# Side-chain swaps in a minibinder against a bacterial BolA family transcriptional regulator

The starting design was a 64-residue, three-helix minibinder modelled against a bacterial BolA family transcriptional regulator.

Target sequence: MDRVKWIETTLRRALAPSHLAVEDESEKHAGHAGAAAGGGHFRVLIVSESFRGQAPVARHSAVYAALGTAMKSEIHALALRTLTQEEWERNPRGA

Starting design: GPSFSDEEVKEFVKQIKEAFKELGEDNVTDKDAIELFKAHVKVNPKFTAKEFLDHLKKSLDWNR

Here is the predicted structure of the unmutated complex.
């Protein structure tokens, strides 16, 4: 089971992003106690017009809600970057 | 227990608001913070308050 594909499929269906990049960072933490546990470390950049008019806190909530119980125990740490299309176009390299 | 007391929920809300305030989001409401807390609990019901807040701060730091 590819957890990156599962996260991508889930977020595409729920939030219809124009850009989505999911990175599994679990290997960077290999050899520590967290690496032996279940659950992975993921970094998600998601650009969706559904975030328009939403504060960053609400965008975070929307991503967690989309992942929901379907991702139970598969995600240990999740770093999110949640942008509208306008924000993405204004800062394409990040800040 | 696995449930959170009203006092624990109030503390989560306060710390969520502080985390976003440190990154320039000064208008997070109690309702917004409660919704984030609820959404996170569904994904990771066994996380401590400290674990949740550590992950949130790392996520927000990436948005700088």

The binder's second helix lay along a target helix running from Pro56 to Gly68, while its first helix and the following loop covered target Pro56 and Val57. Its third helix reached across target His76 to the strands carrying Arg43 through Leu45 and Ala77 through Arg81.

All structures were predicted, and effects on binding were inferred from their computed interfaces rather than measured. In each round, a script made several swaps in the best design so far, called the parent.

## Round 1: Glu25 to Ile, Asp32 to Ser, Lys42 to His, Arg64 to Gly

These swaps scored far below the starting design. Binder Glu25 and Asp32 had rested on target Pro56 and Val57, respectively, whereas the other two positions made little contact. The variant could not be placed reliably, possibly because both acidic groups near the start of the target helix were gone.

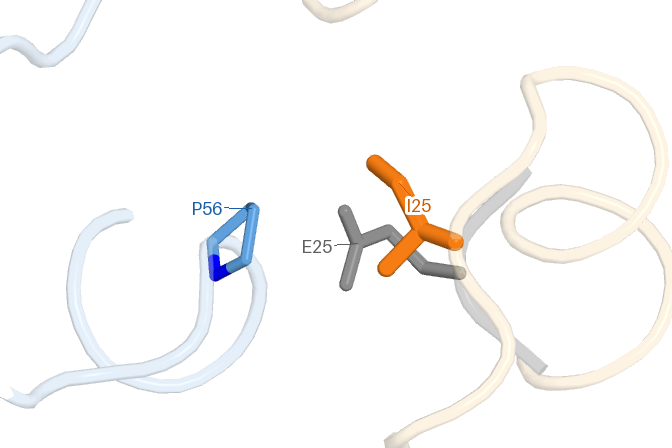
Binder Glu25 to Ile beside target Pro56, with the old side chain gray, the new one orange and the target blue. Here and below, any dashes link polar atoms that lie close in one sampled model; the discussion ignores those that don't recur across predictions.

## Round 2: Glu25 to Gln, Lys42 to Arg, Val43 to Ser

This combination was expected to reduce affinity, and it gave no dependable pose. Val43, in the binder's second helix, had packed against target Tyr64, Leu67 and Gly68, a largely nonpolar patch that a small, polar serine probably suited poorly.

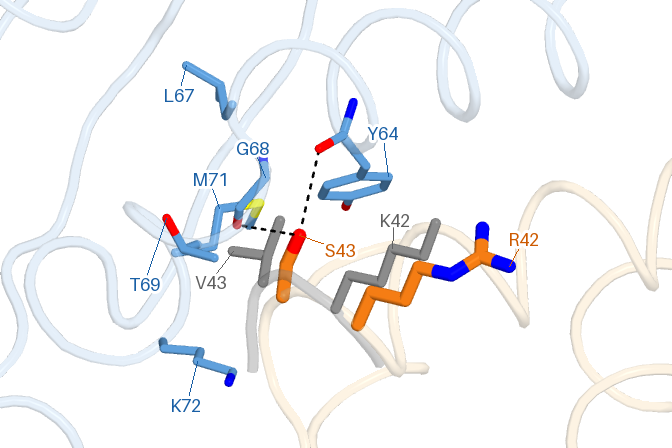
Binder Val43 to Ser and Lys42 to Arg near target Tyr64, Leu67 and Gly68.

## Round 3: His40 to Tyr, Val43 to Leu

The pair scored above the parent and was carried forward. Binder Tyr40 lay against target Tyr64, as histidine had. Binder Leu43 gave up that ring but kept target Leu67 and Gly68 and formed a backbone-to-backbone hydrogen bond with Ser73. The larger side chains may have filled this surface better, though neither was tested alone.

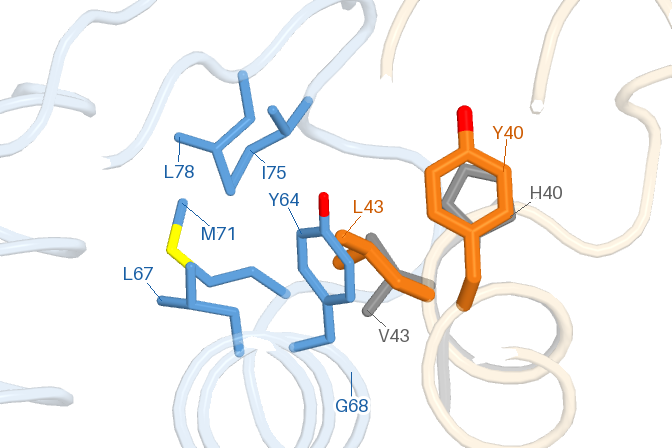
Binder Val43 to Leu and His40 to Tyr near target Tyr64, Leu67 and Gly68.

## Round 4: Lys38 to Arg, His55 to Phe, Asn63 to Gln

Expected to enhance affinity, this set became the parent. In the binder's third helix, Phe55 retained target His76 and Ala77 and also reached Tyr64, plausibly extending the nonpolar packing. Binder Gln63 preserved a hydrogen bond to the target's Leu80 backbone, and Arg38 stayed off the interface.

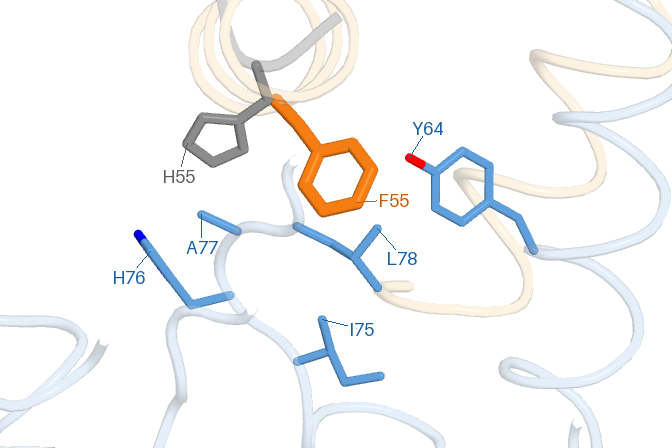
Binder His55 to Phe among target Tyr64, His76 and Ala77.

## Round 5: Glu35 to Ile, Phe47 to Tyr

The variant scored below the parent. Binder position 35 only grazed target Ser61 before and after, while Tyr47, in a binder loop, added hydrogen bonds to target His76. Binder Lys42 lost its hydrogen bond to target Thr69, but the contacts did not clearly explain the decline.

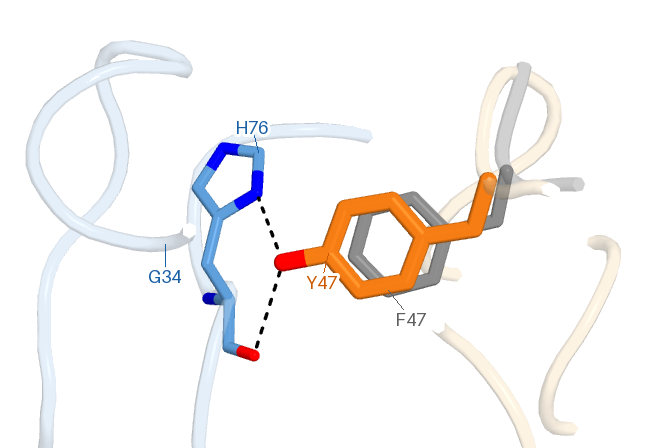
Binder Phe47 to Tyr with target Gly34 and His76.

## Round 6: Ile16 to Ala, Phe20 to Ile, Ser59 to Thr

A large reduction in affinity was predicted. In the binder's first helix, Ile20 kept target Val57 but lost Pro56, and Ala16 made no stable contact. Binder Val28 and Asp32 also left target Val57, suggesting that smaller side chains loosened this corner. Binder Thr59 still bonded to the target's Leu80 backbone, but no longer to Tyr64.

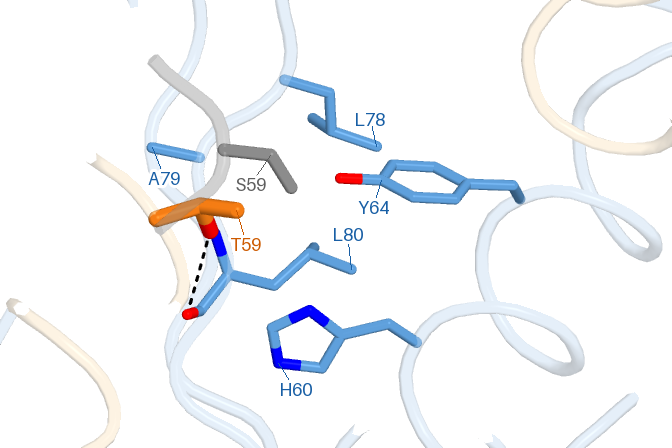
Binder Ser59 to Thr near target Tyr64 and Leu80.

## Round 7: Phe47 to Met, Gln63 to Ala

Together these scored far below the parent. Binder Met47 stayed on target His76. Near the binder's C terminus, Ala63 touched target Arg81 but lacked the amide that had bonded to the Leu80 backbone. That loss may have contributed, along with binder Lys42 leaving target Gly68 and Thr69.

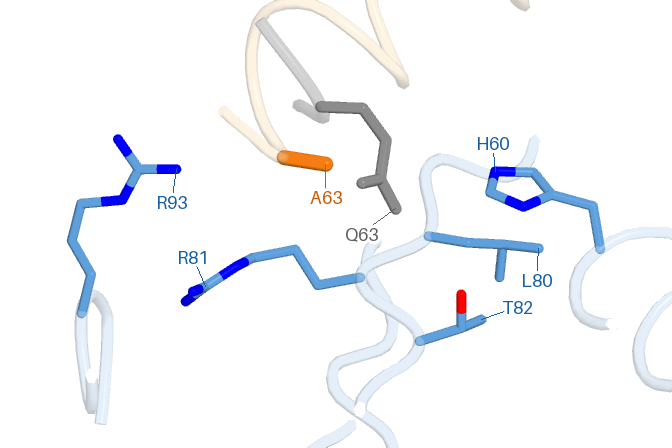
Binder Gln63 to Ala beside target Leu80, Arg81 and Thr82.

## Round 8: Leu36 to His, Phe55 to Asp, Ser59 to Ala, Leu60 to His

Affinity was expected to fall sharply, and no reliable complex emerged. Binder Leu36 had spanned target Val57, His60, Ser61 and Tyr64, with binder Phe55 also meeting that tyrosine. Polar replacements probably disrupted this packing, while binder Ala59 lacked serine's hydrogen-bonding hydroxyl.

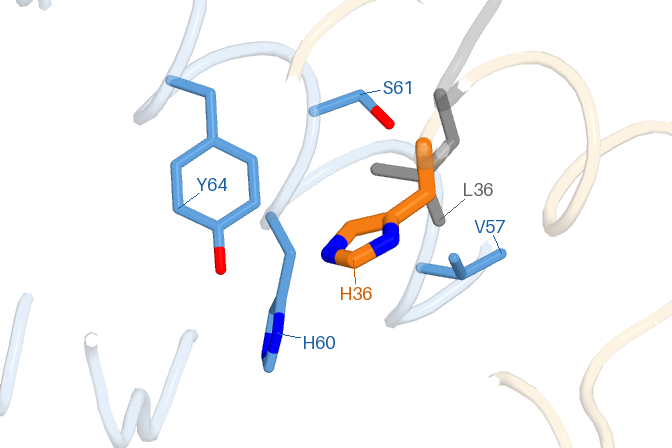
Binder Leu36 to His with target Val57, His60, Ser61 and Tyr64.

## Round 9: Glu7 to Lys, Val13 to Ile, Glu35 to Lys, Lys42 to Arg

This design scored above the parent and replaced it. In the binder's second helix, Lys35 settled against target Ser61, while Arg42 kept target Gly68 but lost Thr69. The first-helix swaps lay off the interface. New contacts from binder Glu25 to target Val57 and from binder Leu43 to target Tyr64 may have helped.

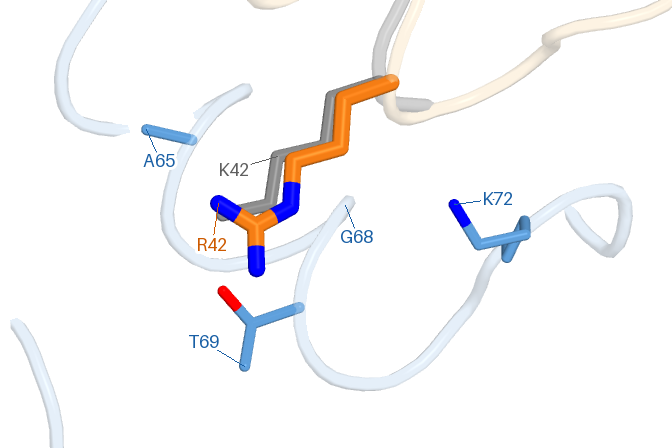
Binder Lys42 to Arg near target Gly68 and Thr69.

## Round 10: Leu36 to Val, Phe55 to Ile, Trp62 to Met

The three swaps were expected to reduce affinity greatly. Each smaller side chain covered less of the target, a likely cause. Binder Val36 kept only target Ser61, binder Ile55 kept only target Ala77, and binder Met62 missed target Val44 and Leu45, which the broad tryptophan ring had reached.

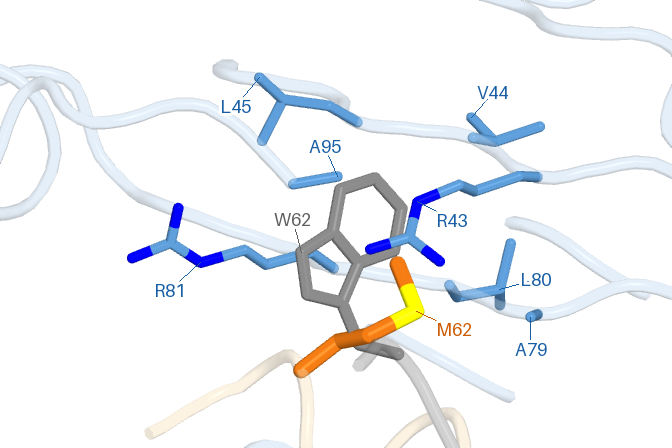
Binder Trp62 to Met with target Arg43, Val44, Leu45 and Arg81.

## Round 11: Asn44 to Asp, Phe55 to Pro, Lys58 to Glu, Trp62 to Tyr

The result scored far below the parent. Binder Pro55 lost target Tyr64 and His76 and may have distorted the third helix, while binder Tyr62 lost target Val44 and Leu45. Binder Glu58 formed a salt bridge with target Arg43 but approached the target's like-charged Glu25. Binder Asp44 bonded to target His76 instead of the Ile75 backbone.

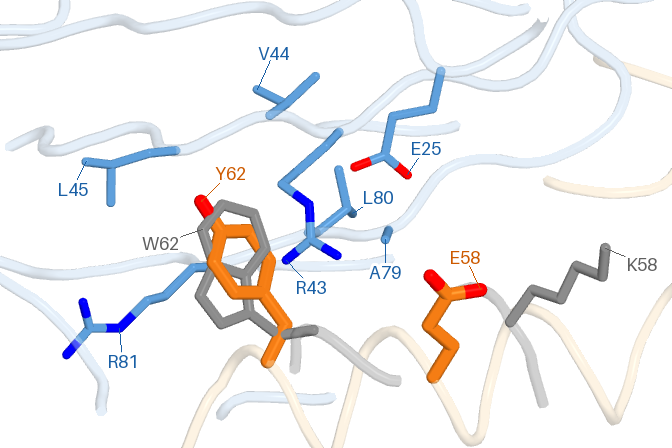
Binder Trp62 to Tyr and Lys58 to Glu near target Glu25, Arg43 and Leu45.

## Round 12: Leu43 to Asp, Asn44 to Phe, Phe47 to Tyr, Ser59 to Leu

Predicted affinity dropped steeply, and the binder's placement became uncertain. Its Asp43 would have brought a charge to target Leu67 and Ile75, probably an unfavorable match. Binder positions 44 and 59, both previously hydrogen-bonded to the target, also lost their polar groups.

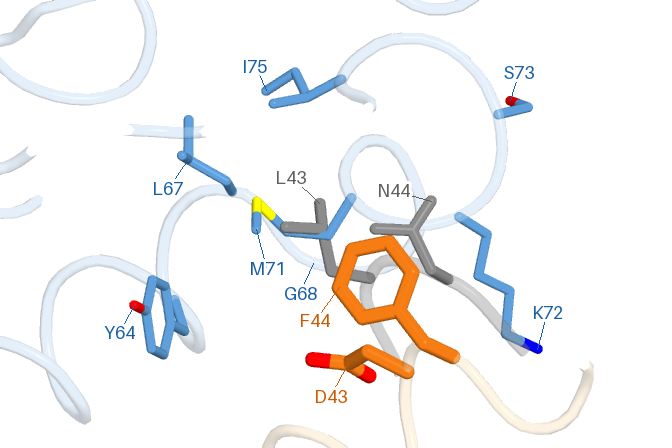
Binder Leu43 to Asp and Asn44 to Phe near target Leu67, Ser73 and Ile75.

## Round 13: Ser3 to Glu, Phe12 to Met, Asp32 to Glu, Phe47 to Val

These swaps were expected to enhance affinity, and all were kept. Binder Glu32 remained on target Val57, binder Val47 withdrew from target His76, and positions 3 and 12 stayed off the interface. The benefit may have been indirect, since binder Leu23, Leu36 and Tyr40 gained contacts with target Pro56, Tyr64 and the His76 backbone, respectively.

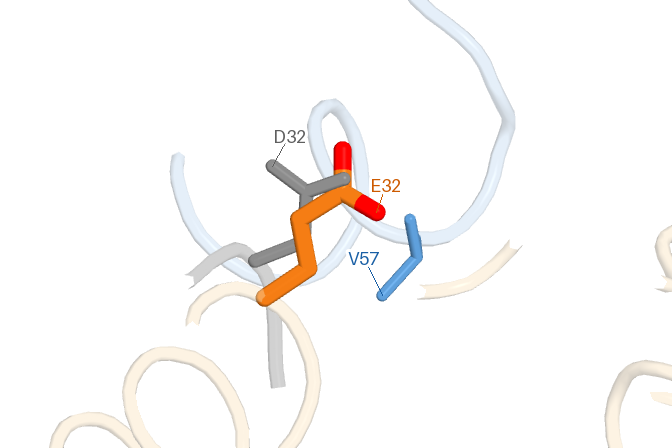
Binder Asp32 to Glu beside target Val57.

## Round 14: Glu32 to Asp, Gln63 to Phe

The pair scored far below the new parent. Binder Asp32 still touched target Val57. Binder Phe63 remained on target Arg81 but could not reproduce glutamine's hydrogen bonds to target Thr82, suggesting that this strand favored a polar partner.

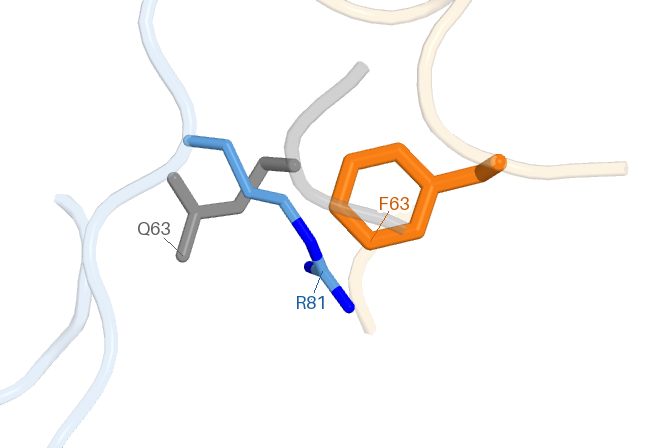
Binder Gln63 to Phe beside target Arg81, with parent and variant superimposed.

## Round 15: Glu25 to Lys, Glu51 to Asp, Phe52 to Tyr, Ser59 to Pro

This set was expected to reduce affinity severely and yielded no trustworthy pose. Binder Lys25 reversed a charge beside target Ala55, Pro56 and Val57. Binder Pro59 may have bent the third helix where serine had bonded to the target's Leu80 backbone. The other two positions had made only glancing contact.

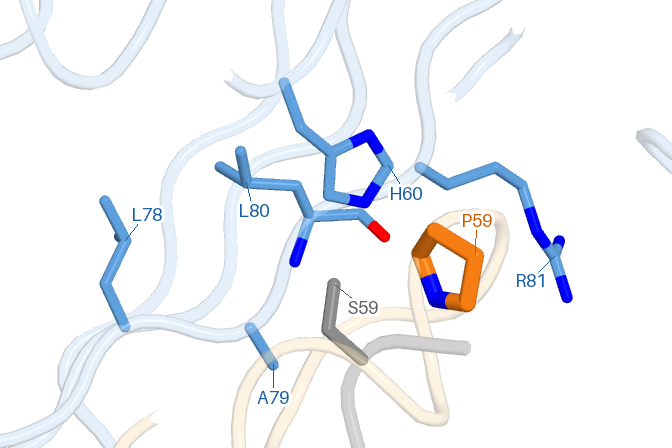
Binder Ser59 to Pro near target Ala79 and Leu80, with variant and parent superimposed.

## Round 16: Leu36 to Phe, Arg42 to Met, Leu43 to Phe, Glu51 to Met

The variant scored far below the parent, and its pose shifted. Binder Phe43 reached target Tyr64 and Leu78 but lost Gly68 and the Ser73 backbone bond. Binder Phe36 stayed on the target helix, and the methionines made little or no contact. The two bulky rings may have displaced the second helix.

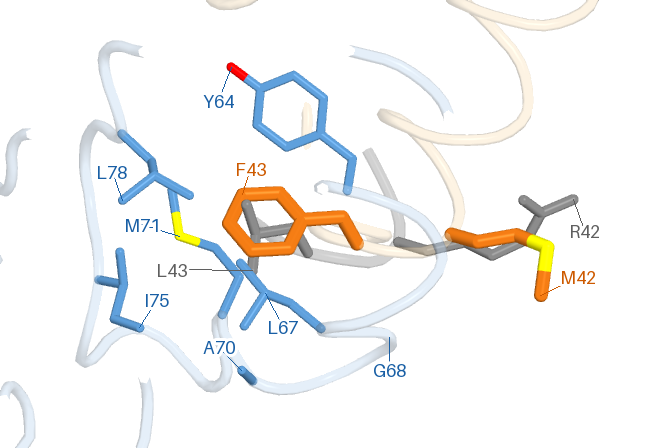
Binder Leu43 to Phe and Arg42 to Met near target Tyr64, Leu67 and Ile75.

## Round 17: Glu32 to Trp, Leu36 to Met, Ser59 to Ile

Much lower affinity was expected, with no well-defined pose. Binder Glu32 and Leu36 had both met target Val57, and binder Ser59 had sat against target Ala79. Added bulk at positions 32 and 59 may have crowded these sites.

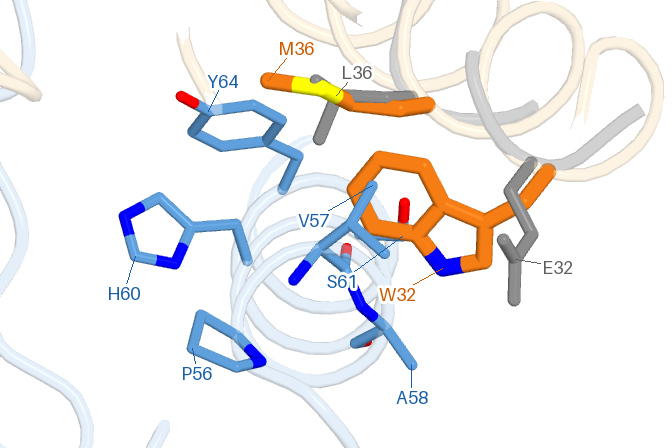
Binder Leu36 to Met and Glu32 to Trp near target Val57 and Tyr64, with variant and parent superimposed.

## Round 18: Glu25 to Leu, Glu32 to Thr

These swaps scored below the parent. Binder Leu25 merely brushed target Pro56, where glutamate had covered Ala55 through Val57, while binder Thr32 stayed on target Val57. Acidic groups often suit a helix's N-terminal end, which may explain the cost of removing both.

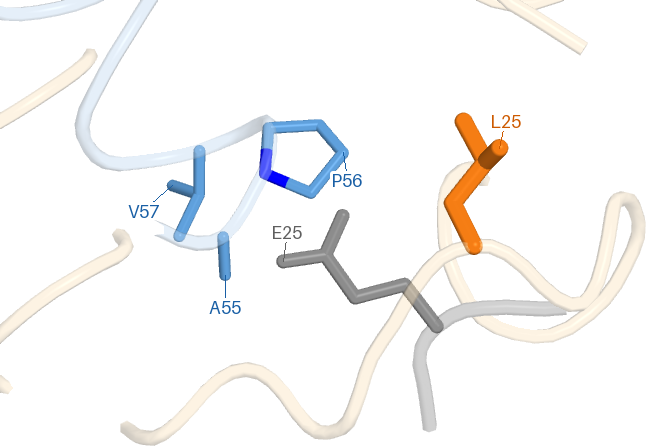
Binder Glu25 to Leu with target Ala55, Pro56 and Val57.

## Round 19: Leu36 to Val, Leu43 to Ile, Phe55 to Ile, Trp62 to Glu

The combination was expected to reduce affinity greatly. Binder Val36 and Ile43 kept most contacts, but binder Ile55 lost target His76. Binder Glu62 exchanged tryptophan's broad strand packing for a salt bridge to target Arg43, close to the target's acidic Glu25, probably a poor trade.

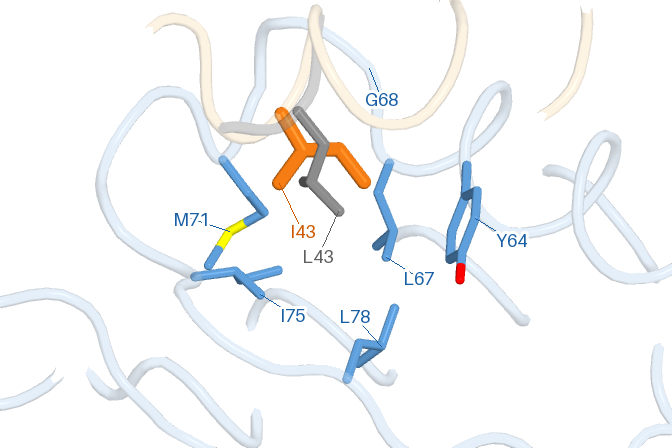
Binder Leu43 to Ile among target Tyr64, Leu67 and Ile75.

## The final design and the target's preferences

The best design came from round 13 and also carried the swaps of rounds 3, 4 and 9. It scored far above the start, with a confidently predicted interface.

Final design: GPEFSDKEVKEMIKQIKEAFKELGEDNVTDKEAIKLFRAYVRLNPKVTAKEFLDFLKKSLDWQR

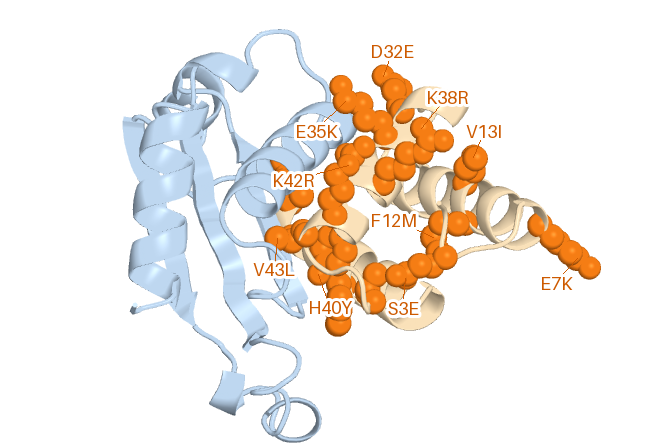
The final complex, with the target pale blue, the binder pale orange and side chains that differ from the start as orange spheres.

Because swaps always came in groups, preferences at single positions remained inferences. The predictions favored leucines at binder positions 36 and 43 along the target helix, and aromatic rings at binder positions 20, 40 and 55, the first on target Pro56 and Val57 and the others around Tyr64 and His76. Binder Trp62 covered the target strands more fully than any replacement.

Around this packing, the predictions favored polar binder residues: Glu25 and Glu32 near the start of the target helix, Asn44 at target His76, a small Ser59 at the target's Leu80 backbone, and Gln63 at target Thr82. Binder position 47 did not need to touch the target.

On the binder, the predictions disfavored polar, β-branched or aromatic replacements for the two leucines, smaller residues at 55 or 62, prolines in the third helix, loss of the acid at 25 or the amide at 63, and every combination that replaced Ser59.